Nanobody variants against a Litoreibacter lipocalin

This site asks a binder to satisfy two kinds of chemistry at once. An extended loop presents backbone groups and small hydroxyl side chains that need hydrogen-bond partners once water is displaced, while a neighbouring strand and helix present aromatic and aliphatic side chains that call for close packing. The target is an apolipoprotein D and lipocalin family protein from Litoreibacter, possibly one domain of it, and the binder is a nanobody. All structures here are modelled, so every effect on binding is a prediction rather than a measurement.

Target sequence: MKHWVAAIGFLALAACAPKPAFVPDGFRDTNIPITSSTRFDPKRFAGDWRVIESFERTPREVAISRVSFRPEAGGYRYIPQAAISPLAADAEGAAWPLYSIGQFGRLLPEEGDPIWVIWVDEDHRTAVLGTPSGRFGMIINRTSKLRADRLAAAREILAFNGYDLAQLRKVSP

Starting nanobody: QLQLVESGGGLVQAGGSMRLSCAASRNIATDPVGWHRQAPGKQRELVAKIDGPAIYLADSVKGRFTISRDNTKNTVYLQMNSLKVEDTAVYYCAALDQGLSILYWGQGTQVTVSS

Here is the predicted structure of the unmutated complex.
Amino acid sequence: MKHWVAAIGFLALAACAPKPAFVPDGFRDTNIPITSSTRFDPKRFAGDWRVIESFERTPREVAISRVSFRPEAGGYRYIPQAAISPLAADAEGAAWPLYSIGQFGRLLPEEGDPIWVIWVDEDHRTAVLGTPSGRFGMIINRTSKLRADRLAAAREILAFNGYDLAQLRKVSP
Amino acid sequence: QLQLVESGGGLVQAGGSMRLSCAASRNIATDPVGWHRQAPGKQRELVAKIDGPAIYLADSVKGRFTISRDNTKNTVYLQMNSLKVEDTAVYYCAALDQGLSILYWGQGTQVTVSS
Repeated sequence: MKHWVAAIGFLALAACAPKPAFVPDGFRDTNIPITSSTRFDPKRFAGDWRVIESFERTPREVAISRVSFRPEAGGYRYIPQAAISPLAADAEGAAWPLYSIGQFGRLLPEEGDPIWVIWVDEDHRTAVLGTPSGRFGMIINRTSKLRADRLAAAREILAFNGYDLAQLRKVSP
Repeated sequence: QLQLVESGGGLVQAGGSMRLSCAASRNIATDPVGWHRQAPGKQRELVAKIDGPAIYLADSVKGRFTISRDNTKNTVYLQMNSLKVEDTAVYYCAALDQGLSILYWGQGTQVTVSS
């Protein structure tokens, strides 16, 4: 006669909770495939962009509100504004990372996460950036104003690529 | 313009099987395609995605659902086995037209699983 059969049944109920796969400080489920844009054109993508919305956890009161992809050495110098990190030994251009241009808008640094152009419109006036780890992502536009329907479309593309839209934040104009 | 038409939904007993089809108006072989569902009173959720050779299945459907495509018919399939009452939802197909950079949606097909 037994004994403790009911207790075993209750313990078994705690074992069934599989989870989405977010990396530390990441904003996407990495089980979901991420893609990048076959429409990407390096010359048309270059230059200045405004950040409309972005994923960030601790902005330190200094959200990146502008980014520039300055052509340099066959790639881009990535220049964010509102995040200043000058190198003490080098006051010019070399303070910011240089990205090489891979296939399909996959911008590759020497170290750290790549920048993938997940989506870009035909005229290269609106784009969605991200990275496979999900540690960053943003919606960028040539101006600080983006039509509501285009913003909604950009958000859906982030979600389709596994980003958690609840963590997406507006960036001040 | 890309049109997506879902079909194959209906009423099925728990434990049963059903195959949904997402027929596209053009070739979508290189476009990522997702199956989503929306149960009453819930937000729409992604349950499966196919992107070239890469396949995603949500944890709630792993081992029961499979996603595949037939490029000769411009169609993506969701095979649903071992259906549960909680699989009851409207199922939507979405495809990312990479040429236009637009995410297109079908109008949905109802799946009802009775016990």

Numbering is sequential along each chain and follows no antibody scheme. Edits are always in the binder, and each design is compared with the working design, the best one so far.

The first design carries L96Y in CDR3, where the leucine rests against target F160. The prediction for L96Y is a better binder. The tyrosine keeps that contact, reaches target T35, W119 and I157, and hydrogen-bonds to the backbone of target I118. Nearby, binder Q98 gains hydrogen bonds to target S36, S37 and T38. The larger ring probably bridges loop, strand and helix, helping CDR3 settle against the target. L96Y enters the working design.

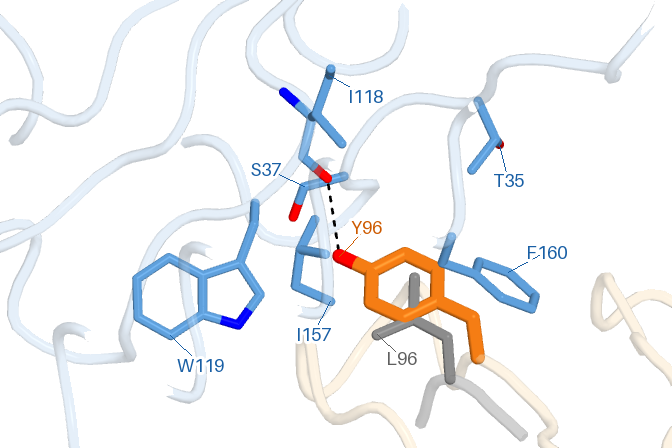
L96Y among target T35, S37, I118, W119, I157 and F160, with the old side chain gray, the new one orange and target residues blue. Only one of the repeated predictions is pictured each time, with dashes for its possible hydrogen bonds; the text follows the consensus of the predictions, so the two can differ.

The next edit is A54M in CDR2, where the alanine touches target P33. In the A54M variant, the modelled interaction with the target is about the same. Methionine meets the same proline and nothing else, so its extra length apparently finds no useful surface. The working design keeps A54.

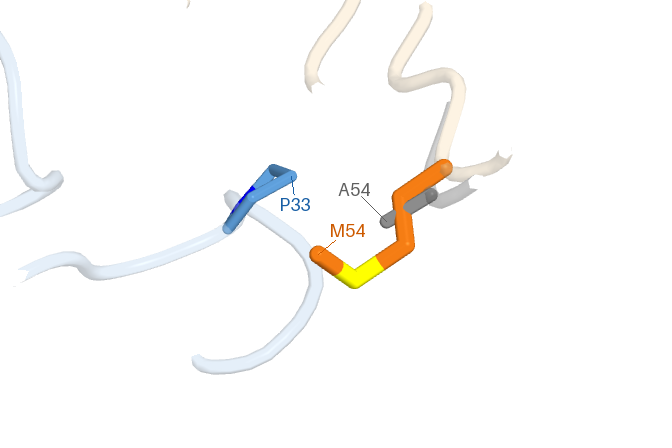
A54M beside target P33.

Y96H replaces the tyrosine that contacts target T35, W119, I157 and F160 and bonds to the I118 backbone. With this edit, the binder is predicted to bind far less strongly. Histidine retains only target I157 and F160, and binder Q98 and G99 lose backbone hydrogen bonds to the target's S37–T38 stretch. The smaller, more polar ring seems unable to span the site or support the adjoining backbone. Y96 stays.

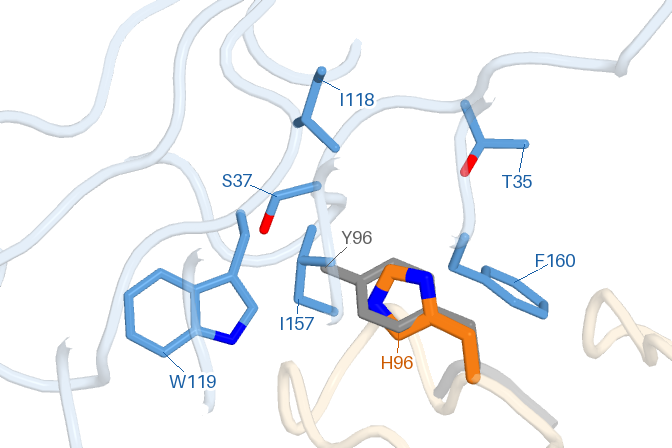
Y96H with target T35, S37, I118, W119, I157 and F160.

Y56W enlarges a CDR2 aromatic that lies against target N31 and I32. One would expect this variant to bind about as tightly as the working design. Tryptophan covers the same residues, suggesting that either ring serves this patch. The edit is set aside.

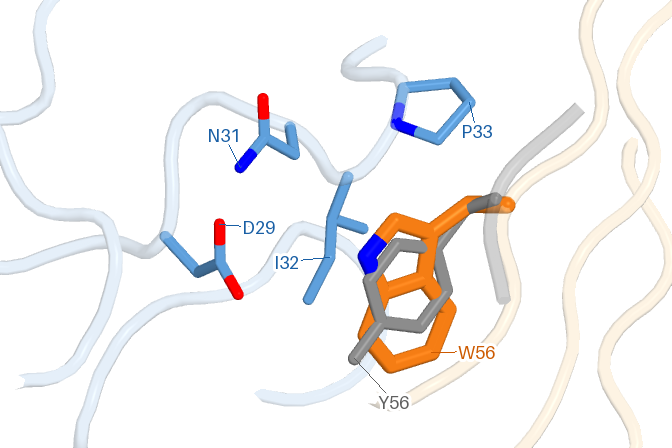
Y56W near target D29, N31, I32 and P33.

G99E/S101Y changes two CDR3 residues. The backbone of binder G99 hydrogen-bonds to target T38 and R39, while binder S101 sits against target W119 and bonds to S37, W119 and the V120 backbone. The model estimates that the pair greatly diminishes binding. It finds no reliable placement for the nanobody, so new contacts cannot be read. Larger side chains may crowd a closely fitted loop, but neither edit can be blamed alone. Both are dropped.

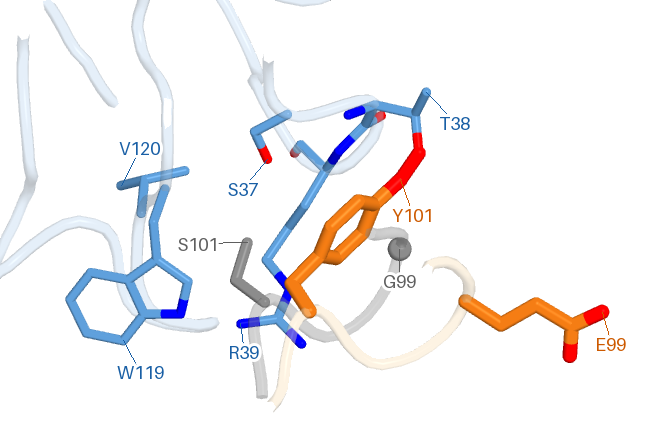
G99E/S101Y with target S37, T38, R39, W119 and V120.

L100R alters the intervening CDR3 residue, whose backbone hydrogen-bonds to target R39. L100R seems to diminish predicted affinity sharply. The binding geometry becomes uncertain, leaving no contacts to explain the loss. One possibility is repulsion between the new positive charge and target R39. The working design keeps L100.

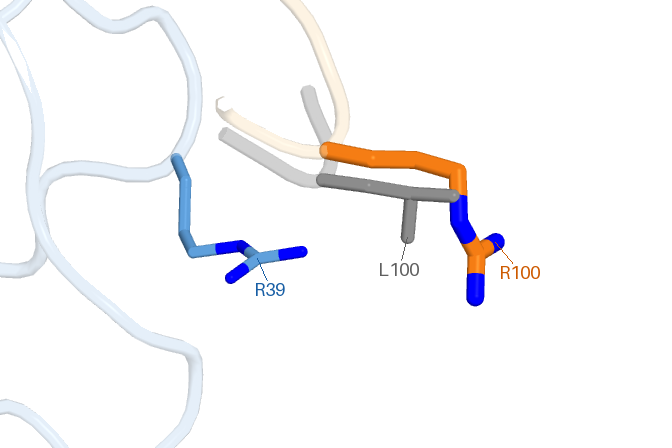
L100R beside target R39.

K49R edits a CDR2 lysine that lies against target P33 and F160 and hydrogen-bonds to the backbone of each. The prediction for K49R is a far worse binder, with no dependable bound arrangement. Because the charge is conserved, shape is the likelier cause: a broad, flat guanidinium group may not fit where lysine's compact amine links the target's loop and helix. K49 stays.

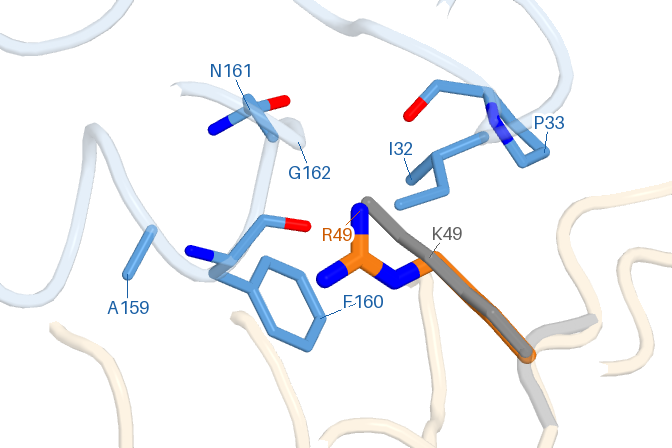
K49R laid onto the earlier design's pose, with target I32, P33, A159, F160, N161 and G162.

Y56W/G99S edits both the ring against target N31 and I32 and the glycine whose backbone bonds to target T38 and R39. In this variant, the computed interaction is strengthened. Binder W56 has the same partners as the tyrosine, and S99 keeps the backbone bond to target T38 but not the one to R39, so the contacts do not explain the gain. Since Y56W alone makes little difference, the benefit probably comes from G99S or from the combination. Serine might restrain a loop that glycine leaves flexible. Both edits enter the working design.

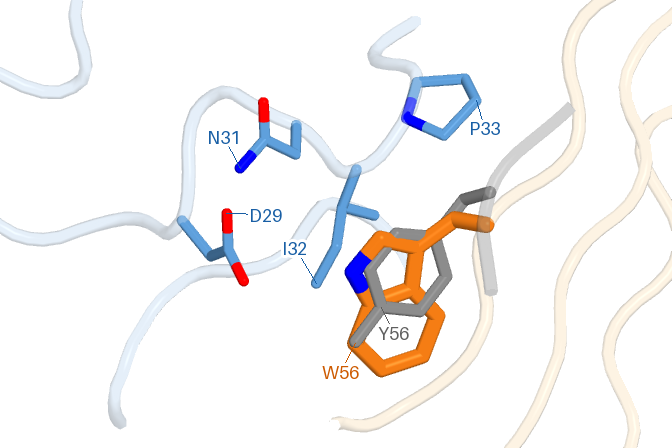
The Y56W edit with target D29, N31, I32 and P33.

W56Y/Q98G restores tyrosine against target N31 and I32 and removes a CDR3 glutamine, which hydrogen-bonds to target T35 through its side chain and to T38 through its backbone. One would expect this variant to bind far more weakly than the working design. Binder Y56 keeps the ring contacts and G98 keeps the backbone bonds, but the link to target T35 disappears. That loss and glycine's flexibility are plausible causes, although the two edits are not separated here. Neither is kept.

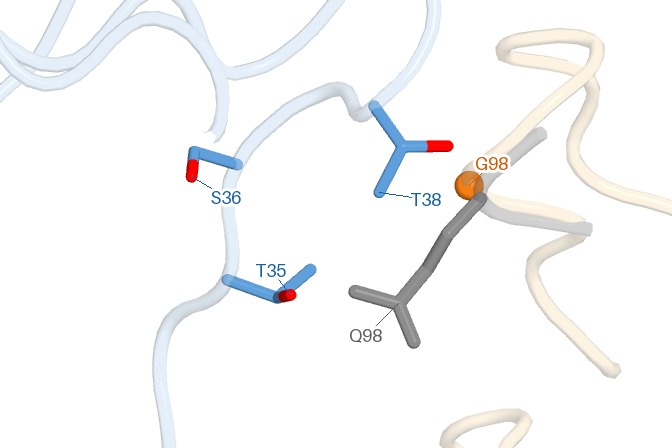
The Q98G edit with target T35, S36 and T38.

S101Q lengthens a serine that, in the working design, touches target R39 and hydrogen-bonds to target S37, W119 and the V120 backbone. The model estimates that S101Q leaves binding roughly unchanged. Glutamine preserves those bonds and leans on target S37 and W119. Elsewhere, binder P32 and Q98 lose their contacts with target T35, and binder Y96 loses its bond to target I118. Local gains may be offset by these losses. S101 stays.

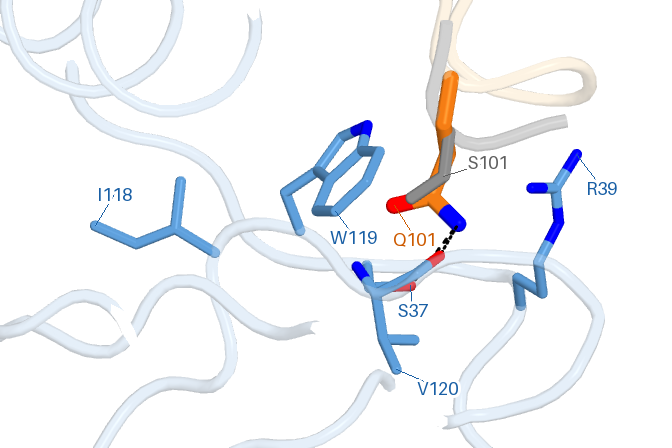
S101Q with target S37, R39, I118, W119 and V120.

Q98K replaces the glutamine that bonds to target T35 and, through its backbone, T38. Q98K seems to enhance predicted affinity. Lysine packs against target T35 in place of the hydrogen bond, keeps the backbone bonds to T38 and adds one to S37. No salt bridge appears, so the benefit may come from its long aliphatic stem and a better-seated backbone. Q98K enters the working design.

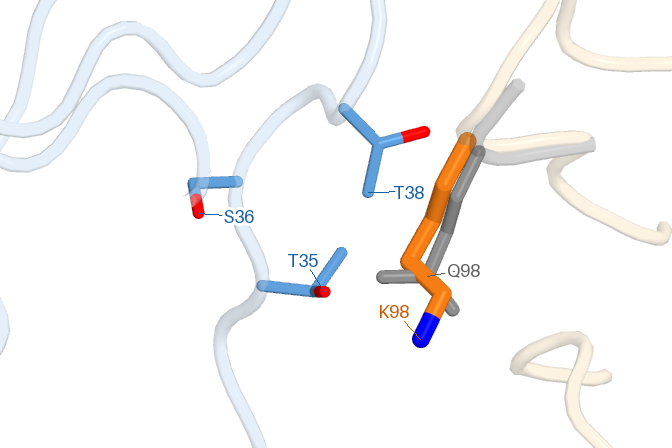
Q98K with target T35, S36 and T38.

K98G removes that side chain from its place against target T35, next to the backbone bonds with S37 and T38. The prediction for K98G is a far worse binder. Glycine still bonds to target T38 but loses T35 and S37, and a new contact between binder S101 and target R39 does not compensate. This single edit supports the idea that glycine also accounts for the loss in W56Y/Q98G. Position 98 appears to need a side chain that engages the target and steadies the loop. K98 stays.

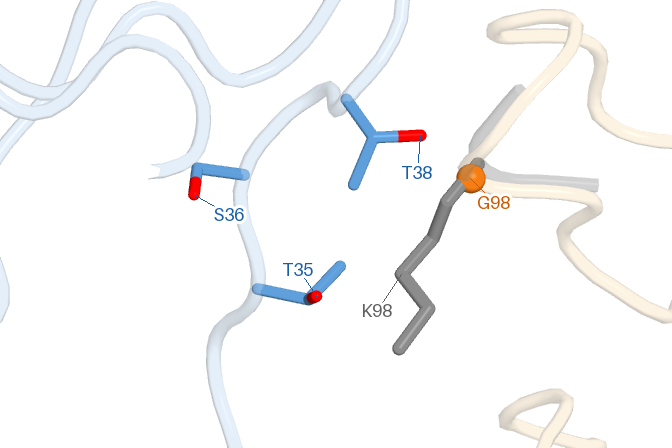
K98G with target T35, S36 and T38.

G34I/K98I places isoleucine at a CDR1 glycine that only grazes target F160, and at the lysine lying along target T35, S37 and T38. In this variant, the predicted interaction is greatly weakened, and the model cannot settle on a binding mode. There may be no room for bulk at position 34, or a beta-branched residue at 98 may disturb the loop; the pair does not distinguish these. Both edits are dropped.

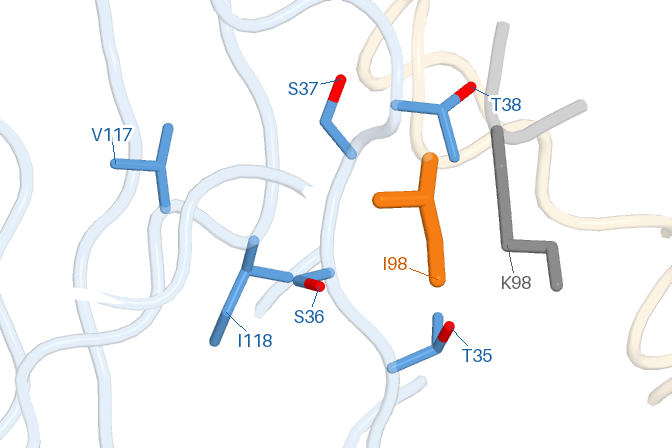
The K98I edit laid onto the earlier design's pose, with target T35, S36, S37, T38, V117 and I118.

Y96N puts a short amide in place of the ring that spans target T35, W119, I157 and F160 and bonds to I118. With this edit, the binder is expected to bind far less strongly. Its position on the target is too uncertain to assign contacts. Leucine, histidine and asparagine all rank below tyrosine here, consistent with a need for its reach, its broad ring and perhaps its hydroxyl. Y96 stays.

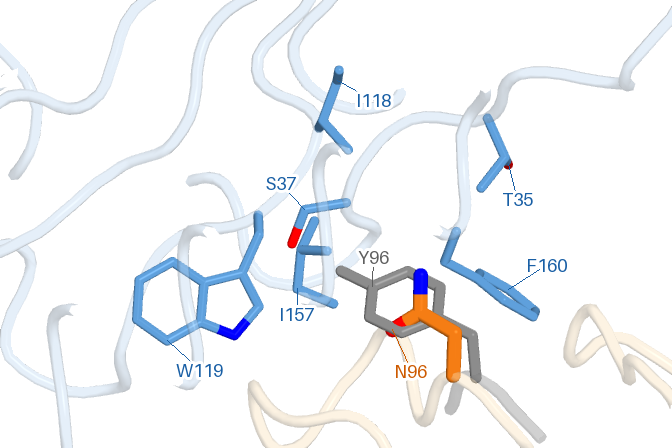
Y96N with target T35, S37, I118, W119, I157 and F160.

Y96F/K98F removes the hydroxyl that bonds to the target I118 backbone and puts a ring where lysine meets target T35. One would expect this variant to bind far more weakly than the working design. No trustworthy complex emerges. The missing hydrogen bond, the rigid bulk at position 98, or both could be responsible, so the value of the hydroxyl alone remains open. Neither edit is kept.

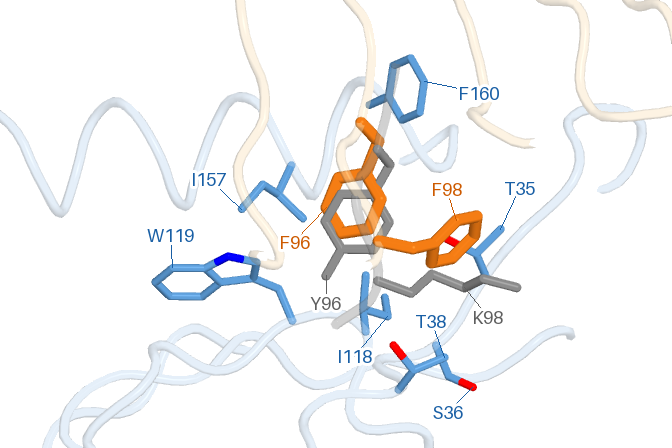
Y96F/K98F with target T35, S36, T38, I118, W119, I157 and F160.

The best design of the series carries Y56W/L96Y/Q98K/G99S. It is predicted to bind far better than the starting nanobody, and its interface is modelled with confidence.

Final sequence: QLQLVESGGGLVQAGGSMRLSCAASRNIATDPVGWHRQAPGKQRELVAKIDGPAIWLADSVKGRFTISRDNTKNTVYLQMNSLKVEDTAVYYCAAYDKSLSILYWGQGTQVTVSS

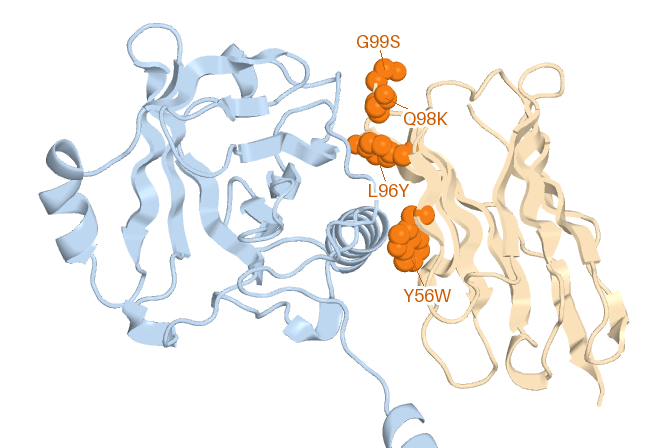
The whole final complex, with the target pale blue, the binder pale orange and the side chains that differ from the start as orange spheres.

Against this target, the predictions favor a binder that ties the extended loop to the hydrophobic patch beside it. Tyrosine at binder position 96 reaches target T35, W119, I157 and F160 and bonds to the I118 backbone, while lysine at binder position 49 links the backbones of target P33 and F160. Binder P32, H36, L103 and W105 add packing along the target helix, though no edit tests them.

The predictions also favor a CDR3 whose backbone hydrogen-bonds along target S37 to R39. In the binder, this goes with a long, unbranched side chain at 98 (lysine ahead of glutamine), serine at 99 when paired with W56, leucine at 100, and a polar serine or glutamine at 101. The CDR2 contacts at 54 and 56 are more permissive, accepting alanine or methionine at the first and tyrosine or tryptophan at the second.

The models disfavor smaller side chains at 96, glycine at 98, and arginine at 49 or 100. They also disfavor G99E/S101Y, G34I/K98I and Y96F/K98F, which can be judged only as pairs.